The target is the sarcoplasmic calcium-binding protein of Perinereis vancaurica tetradentata.

Target sequence: SDLWVQKMKTYFNRIDFDKDGAITRKDFESMATRFAKESEMKPEHAKVLMDSLTGVWDKFLANVAGGKGIDQATFISSMKEKVKDPNAKAVVEGPLPLFFRAVDTNEDNMISRDEYGIFFNMLGLNPDMAPASFDAIDTNNDGLLSQEEFVTAGSDFFINDQDSPNKVFWGPLV

Starting binder: GEAEVERLQKIVLALSMKIIGLDYRIVELWSEEEARVKRLRKAGASEEAVEKAEAEFSPLIEPLQERVAELKKELEKIEAELEKAEEEYAAHQ

Folding the sequences together gives this model.
């Protein structure tokens, strides 16, 4: 749908950390570095995360990139196929529990409105944008997101082609 | 030929997806273990209690690490076969 495409454009912009209009292996390296640092991972654990995320690039994306990186249109076409394949979908969504753990800085297994700002900061977004996204996703309005709620909201962002509050999971639509 | 290259490419992708998924789970378990240890120490738990909690994670993590090692060895073998198949296909173009 047009909304689903708008969501994938949004996600593309979030993982294009150098904002050059193309996703490269370096963007996956940057993602791994940012989450390992925020989670204060031991070097050996950070290496496994790094290998996993760069492996996504090496095994799934490098061959469609043509050597320059992946532009937005190619990314969206690839994502259309990935959401249909349960194994590929699991690879795309697999980091969501890790993001939750990194963001839950007080270790109470819940993400508060303020902690959602940490998630945006890791994406390179202004944390002041996070309350609107949090409030939209926190549909029971209890001011907290469990790991299950966070992961479900993130998964819904990728797979749901209908309108939902989770469309702003990765920040304002672009 | 081309069919053999495509077959091997599919196997490489399938093994790679399994490895990535297992590695995500291993990292998640490491993070859960570290969080539980930190909570126990903040609560004043003994070192014995911390060690017991850590021991609960090893049986979950070690089999996944062993499986990843097995799949990586299989992946290396298939990647070598793919490289050979690609060279043979290119030689007949």
């Amino acid at each position: 749908s047009d909304l689903w495409v708008q969501k994938m454009k949004t996600y593309f912009n979030r993982i294009d950390f150098d904002k050059d209009g193309a996703i490269t292996r370096k963007d996956f390296e940057s993602m791994a570095t940012r989450f390992a640092k925020e989670s204060e991972m031991k070097p050996e654990h950070a290496k496994v995360l790094m290998d996993s995320l760069t492996g996504v690039w090496d095994k799934f994306l490098a061959n469609v990139a043509g050597g320059k990186g992946i532009d937005q249109a190619t990314f969206i076409s690839s994502m259309k196929e990935k959401v249909k394949d349960p194994n590929a979908k699991a690879v795309v969504e697999g980091p969501l529990p890790l993001f939750f753990r990194a963001v839950d800085t007080n270790e109470d297994n819940m993400i508060s409105r303020d902690e959602y700002g940490i998630f945006f900061n890791m994406l390179g977004l202004n944390p002041d944008m996070a309350p609107a996204s949090f409030d939209a996703i926190d549909t029971n309005n209890d001011g907290l997101l469990s790991q299950e709620e966070f992961v479900t909201a993130g998964s819904d962002f990728f797979i749901n082609d209908q309108d939902s509050p989770n469309k702003v999971f990765w920040g304002p639509l672009v | 030929g081309e069919a053999e290259v495509e077959r091997l490419q599919k196997i490489v992708l399938a093994l790679s997806m399994k490895i990535i998924g297992l590695d995500y789970r291993i990292v998640e378990l490491w993070s859960e273990e570290e969080a539980r240890v930190k909570r126990l120490r903040k609560a004043g738990a003994s070192e014995e209690a911390v060690e017991k909690a850590e021991a609960e994670f090893s049986p979950l993590i070690e089999p996944l690490q062993e499986r990843v090692a097995e799949l990586k060895k299989e992946l290396e073998k298939i990647e070598a076969e793919l490289e050979k198949a690609e060279e043979e296909y290119a030689a007949h173009q």

All structures and binding outcomes here are computed predictions, not measurements.

## Round 1: Tyr24Gly

Tyr24, on the binder's first helix, rests against target Ser52, Leu53, Val91, Gly94 and Pro95 and hydrogen-bonds to Val91's backbone. Would Tyr24Gly disrupt binding?

Prediction: Yes, severely, compared with the starting design. No reliable binding pose emerges, probably because glycine supplies neither the packing nor the hydrogen bond, and tends to loosen helices.

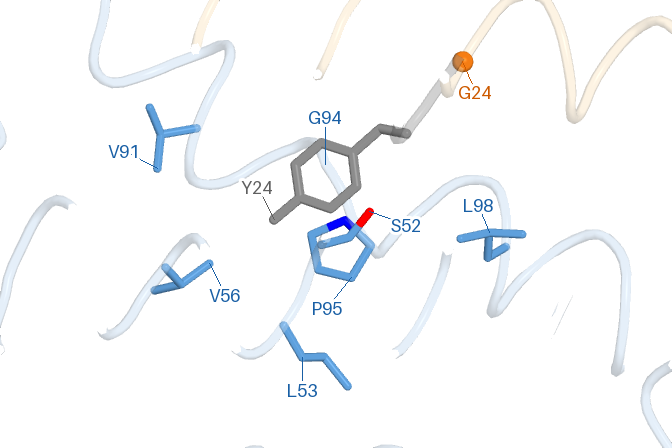
Tyr24Gly, with the old side chain gray, the new residue orange and target residues, including Ser52, Val91 and Pro95, blue. Each close-up shows one of several predicted models, with close polar atoms joined by dashes; the text goes by what most predictions agree on, which may be fewer bonds.

## Round 2: Ser31Asp

Two turns along, binder Ser31 touches target Arg101. Is Ser31Asp a help, a hindrance or neither?

Prediction: A major hindrance, leaving the binder's placement uncertain. Aspartate might seem a natural partner for arginine, and the contacts do not explain the loss.

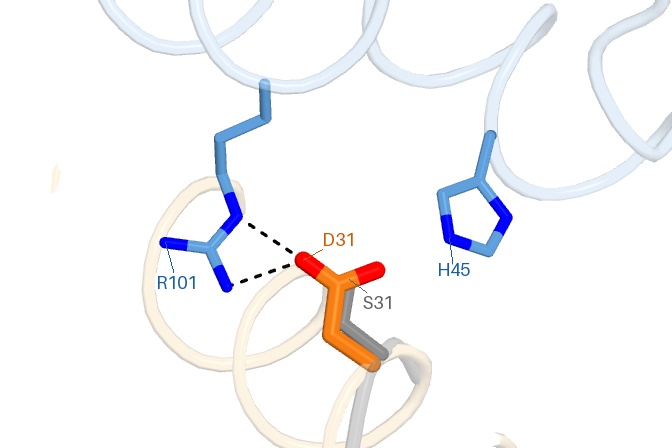
Ser31Asp near target His45 and Arg101, with the old binder laid onto the new pose.

## Round 3: Tyr24Phe

Tyr24Phe keeps the binder's aromatic ring but removes the hydroxyl that bonds to target Val91. Does this make a weaker binder?

Prediction: Yes, a weaker one. The ring still meets target Ser52, Leu53, Gly94 and Pro95 and adds Val56 and Leu98, but leaves Val91, while binder Glu28 loses Leu98. Packing alone apparently cannot replace the hydrogen bond.

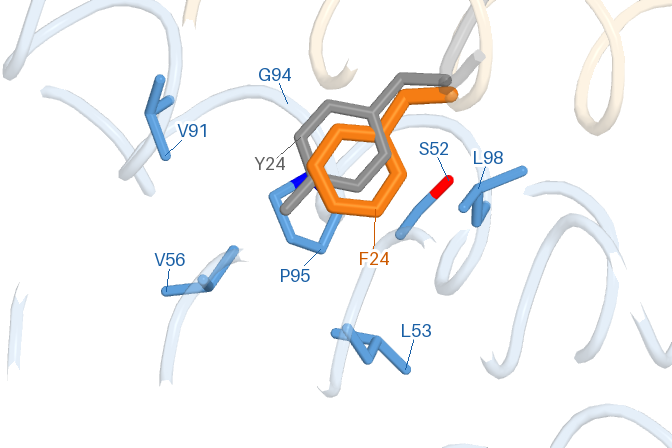
Tyr24Phe among target Leu53, Val56, Val91 and Leu98.

## Round 4: Ile20His

Binder Ile20 lies against target Val56 and Val91. Does Ile20His enhance binding?

Prediction: No, it greatly reduces binding, and no dependable pose is found. A polar ring probably suits these greasy valines poorly.

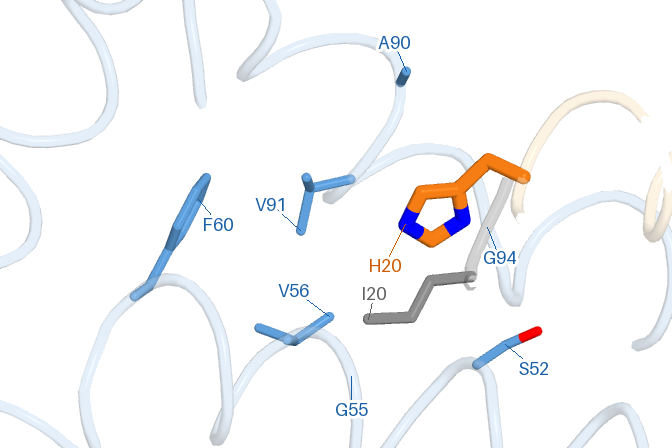
Ile20His beside target Val56, Phe60 and Val91.

## Round 5: Asp23Asn

Binder Asp23 touches target Val48. Would removing its charge with Asp23Asn disrupt binding?

Prediction: Yes, slightly. Asparagine keeps that contact and hydrogen-bonds to target Asp51, but the binder adopts a different pose, which may offset the new bond.

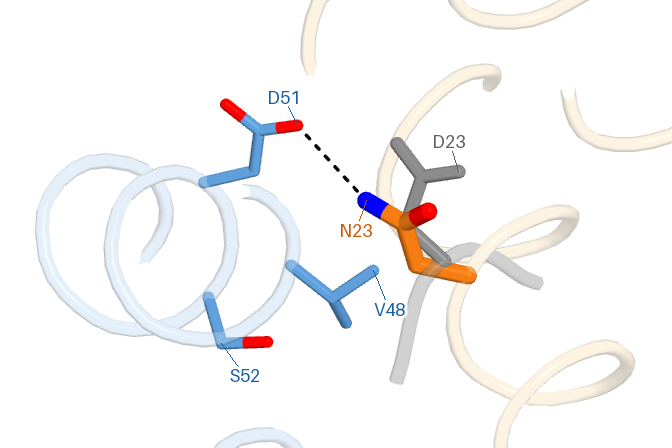
Asp23Asn with target Val48, Asp51 and Ser52.

## Round 6: Trp30Ile

Binder Trp30 covers target His45 and Val48. What is your verdict on Trp30Ile: help, hindrance or neither?

Prediction: A large hindrance, with no convincing bound arrangement. Isoleucine is also hydrophobic, so the breadth of tryptophan's flat ring is probably what counts.

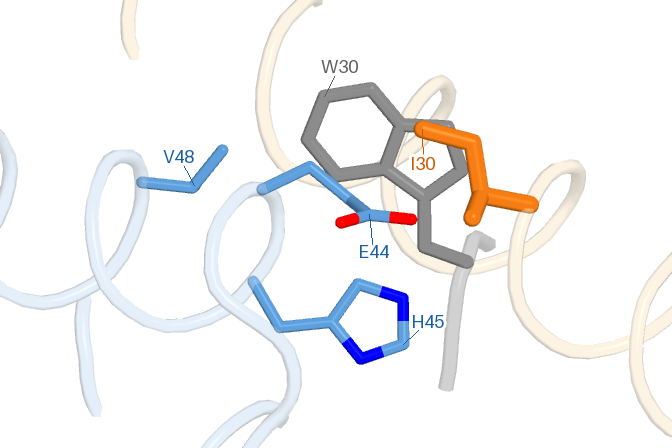
Trp30Ile next to target Glu44, His45 and Val48.

## Round 7: Tyr24Gln

Return to binder Tyr24, which bridges the target helices carrying Ser52 and Val91. Does Tyr24Gln weaken binding?

Prediction: Not weaker, just about equivalent. Glutamine hydrogen-bonds to the backbone of target Ala90. The pose shifts, with binder Leu13 and Met17 leaving target Phe60 while new contacts reach target Asp58 and Asn63. Alongside the glycine and phenylalanine results, this suggests that bonding to the target backbone matters here. Tyrosine stays.

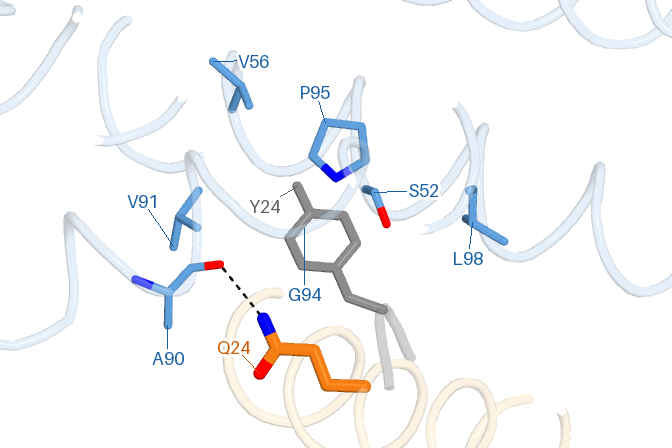
Tyr24Gln amid target Ser52, Ala90, Val91 and Pro95.

## Round 8: Lys42Asn

Binder Lys42, late in the first helix, has no consistent target contact. Does Lys42Asn enhance binding?

Prediction: No, binding is essentially unaltered. A few contacts change elsewhere, but asparagine also finds no steady partner, as expected outside the interface. The starting design remains the best so far.

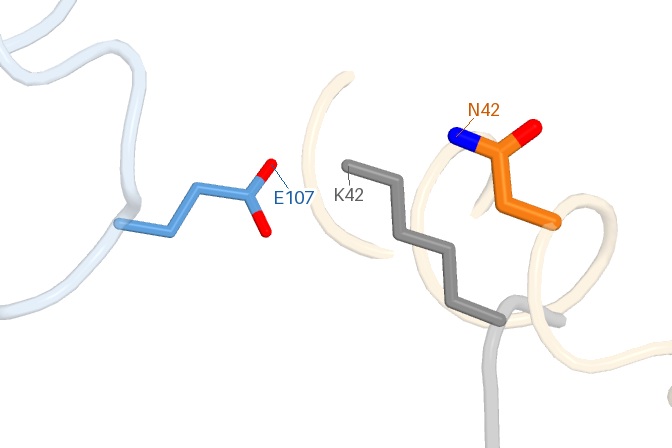
Lys42Asn with target Glu107.

## Round 9: Glu34Gln

Binder Glu34 hydrogen-bonds to target His45. Would Glu34Gln disrupt binding?

Prediction: No, it enhances binding, giving a new best design so far. Glutamine bonds instead to the backbone of target Ser39, plausibly because its amide can donate a hydrogen bond, which glutamate cannot. Binder Arg36 and Arg39 gain salt bridges to target Glu107, although contacts with target Gln147 and Arg101 are lost.

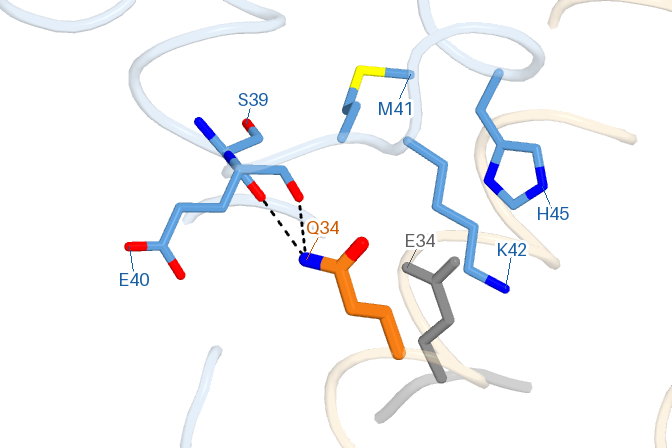
Glu34Gln near target Ser39, Glu40 and His45.

## Round 10: Met17Ala

With Gln34 carried forward, binder Met17 nestles against target Phe60, Asn87 and Val91. Does Met17Ala help, hinder or do neither?

Prediction: It hinders binding greatly. Alanine reaches only Asn87, and the pose shifts, pulling binder Ile20 off target Gly55 and Val56. The lost bulk probably helps seat this end of the helix.

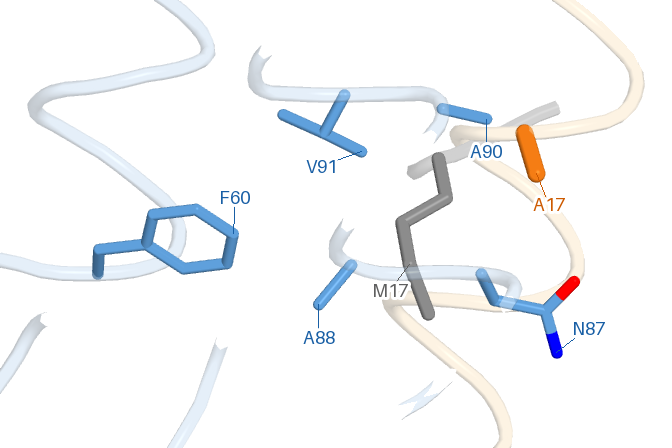
Met17Ala facing target Phe60, Asn87 and Val91.

## Round 11: Met17Ser + Glu32Trp

Binder Met17 again sits by target Phe60, Asn87 and Val91, while binder Glu32 only grazes target Arg101 and Glu107. Does Met17Ser + Glu32Trp make a weaker binder?

Prediction: Not weaker; stronger, in fact, and both mutations are kept. Ser17 touches Asn87 and hydrogen-bonds to its backbone, while Trp32 lies against Arg101 and hydrogen-bonds to Glu107. Either could contribute, and this round cannot separate them.

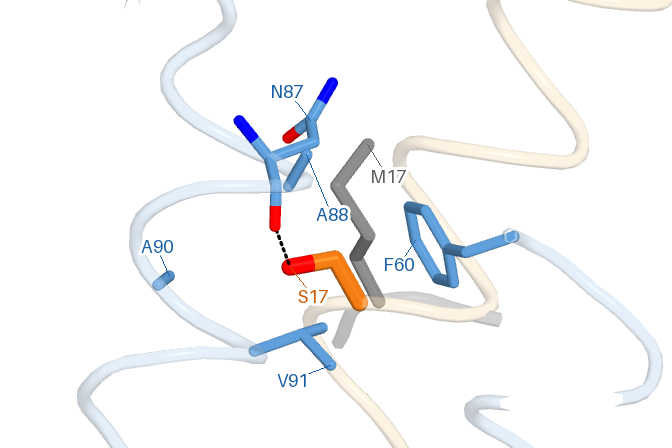
The Met17Ser mutation with target Phe60, Asn87 and Val91.

## Round 12: Tyr24Lys + Val27Thr

Binder Tyr24 now contacts target Ser52, Leu53, Gly94 and Pro95, and binder Val27 contacts target Val48, Leu49 and Leu98. Does Tyr24Lys + Val27Thr enhance binding?

Prediction: No, it sharply reduces binding, leaving no trustworthy pose. Burying a charge and a hydroxyl in this largely nonpolar patch is probably costly, though neither mutation can be blamed individually.

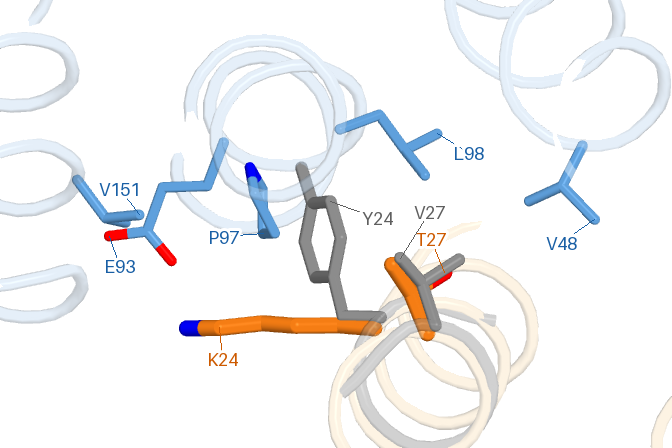
Tyr24Lys + Val27Thr near target Val48, Glu93, Pro97 and Leu98, with the old binder overlaid on the new pose.

## Round 13: Trp32Glu

Binder Trp32 engages target Arg101 and Glu107. Would Trp32Glu, restoring glutamate while keeping Ser17, disrupt binding?

Prediction: Yes, badly. Glutamate makes no lasting contact, the pose shifts, and Ser17 loses its bond to target Asn87. This variant isolates Met17Ser, so the gain in round 11 appears to depend on tryptophan, which stays.

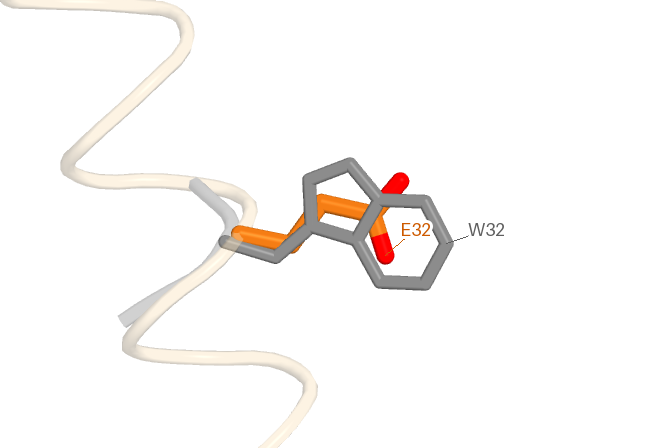
Trp32Glu, with the old binder laid onto the new pose and no target residue close enough to draw.

## Round 14: Asp23Met

Binder Asp23 still touches only target Val48. Your verdict on Asp23Met: help, hindrance or neither?

Prediction: A help, and it joins the best design so far. Methionine spans target Val48, Asp51 and Ser52, while binder Ser16 and Ile20 gain contact with target Phe60. Because neutral asparagine brings no benefit in round 5, nonpolar reach seems a likelier cause than charge removal alone.

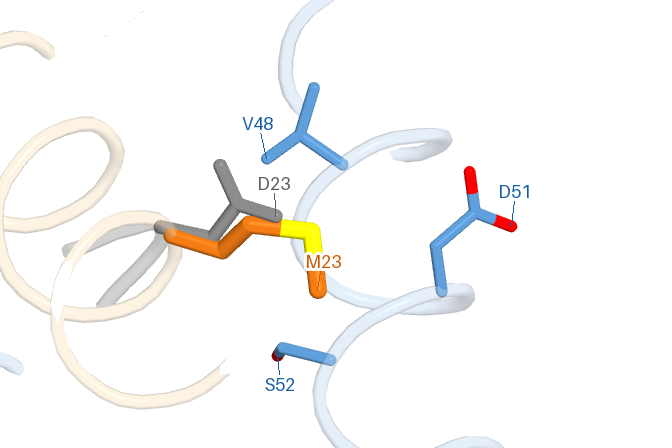
Asp23Met alongside target Val48, Asp51 and Ser52.

## Round 15: Trp32Arg

Binder Trp32 leans on target Arg101 and Glu107, hydrogen-bonding to the latter. Does Trp32Arg make a weaker binder?

Prediction: Not weaker, roughly equivalent, and tryptophan is retained. Arginine lies against Arg101 despite their like charges and hydrogen-bonds to target Gln147. Unlike glutamate, both tryptophan and arginine offer a large, flat group that donates hydrogen bonds, which may be what this position needs.

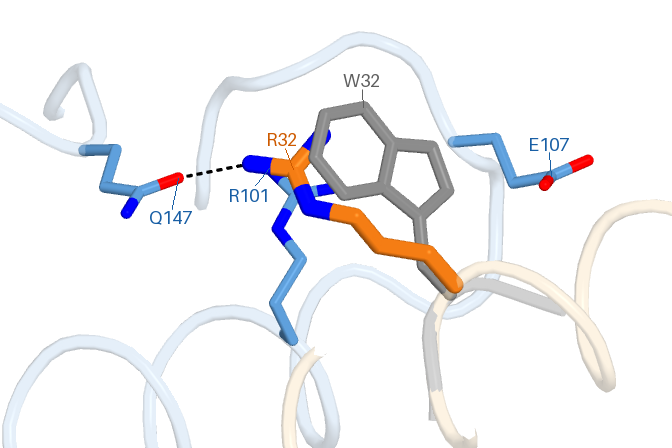
Trp32Arg with target Arg101, Glu107 and Gln147.

## What the predictions favor

The best design overall carries Met17Ser + Asp23Met + Glu32Trp + Glu34Gln. It is predicted to bind far better than the start, with a confidently modelled interface.

Final binder: GEAEVERLQKIVLALSSKIIGLMYRIVELWSWEQARVKRLRKAGASEEAVEKAEAEFSPLIEPLQERVAELKKELEKIEAELEKAEEEYAAHQ

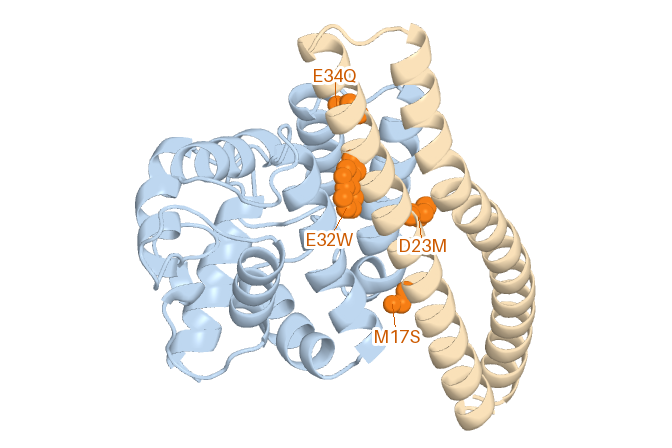
The final complex, with the target pale blue, the binder pale orange and the side chains that differ from the start as orange spheres.

The predictions favor a binder helix with a nonpolar center: Ile20, Met23, Tyr24, Val27 and a broad Trp30 ring, covering the target surface around Val48, Val56, Val91 and Leu98. Binder position 24 does best with a side chain that can also bond to the target backbone, either tyrosine or, in a shifted pose, glutamine.

Beyond that center, they favor a large hydrogen-bond donor at binder position 32 and a neutral amide at 34. Modelled salt bridges line the edges, joining binder Arg36 and Arg39 to target Glu107, binder Lys38 to target Glu40, and Glu79 on the binder's second helix to target Lys59.

They disfavor histidine at binder position 20, glycine or phenylalanine at 24, lysine at 24 paired with threonine at 27, isoleucine at 30 and aspartate at 31. Shrinking binder Met17 is also predicted to be costly while position 32 remains glutamate.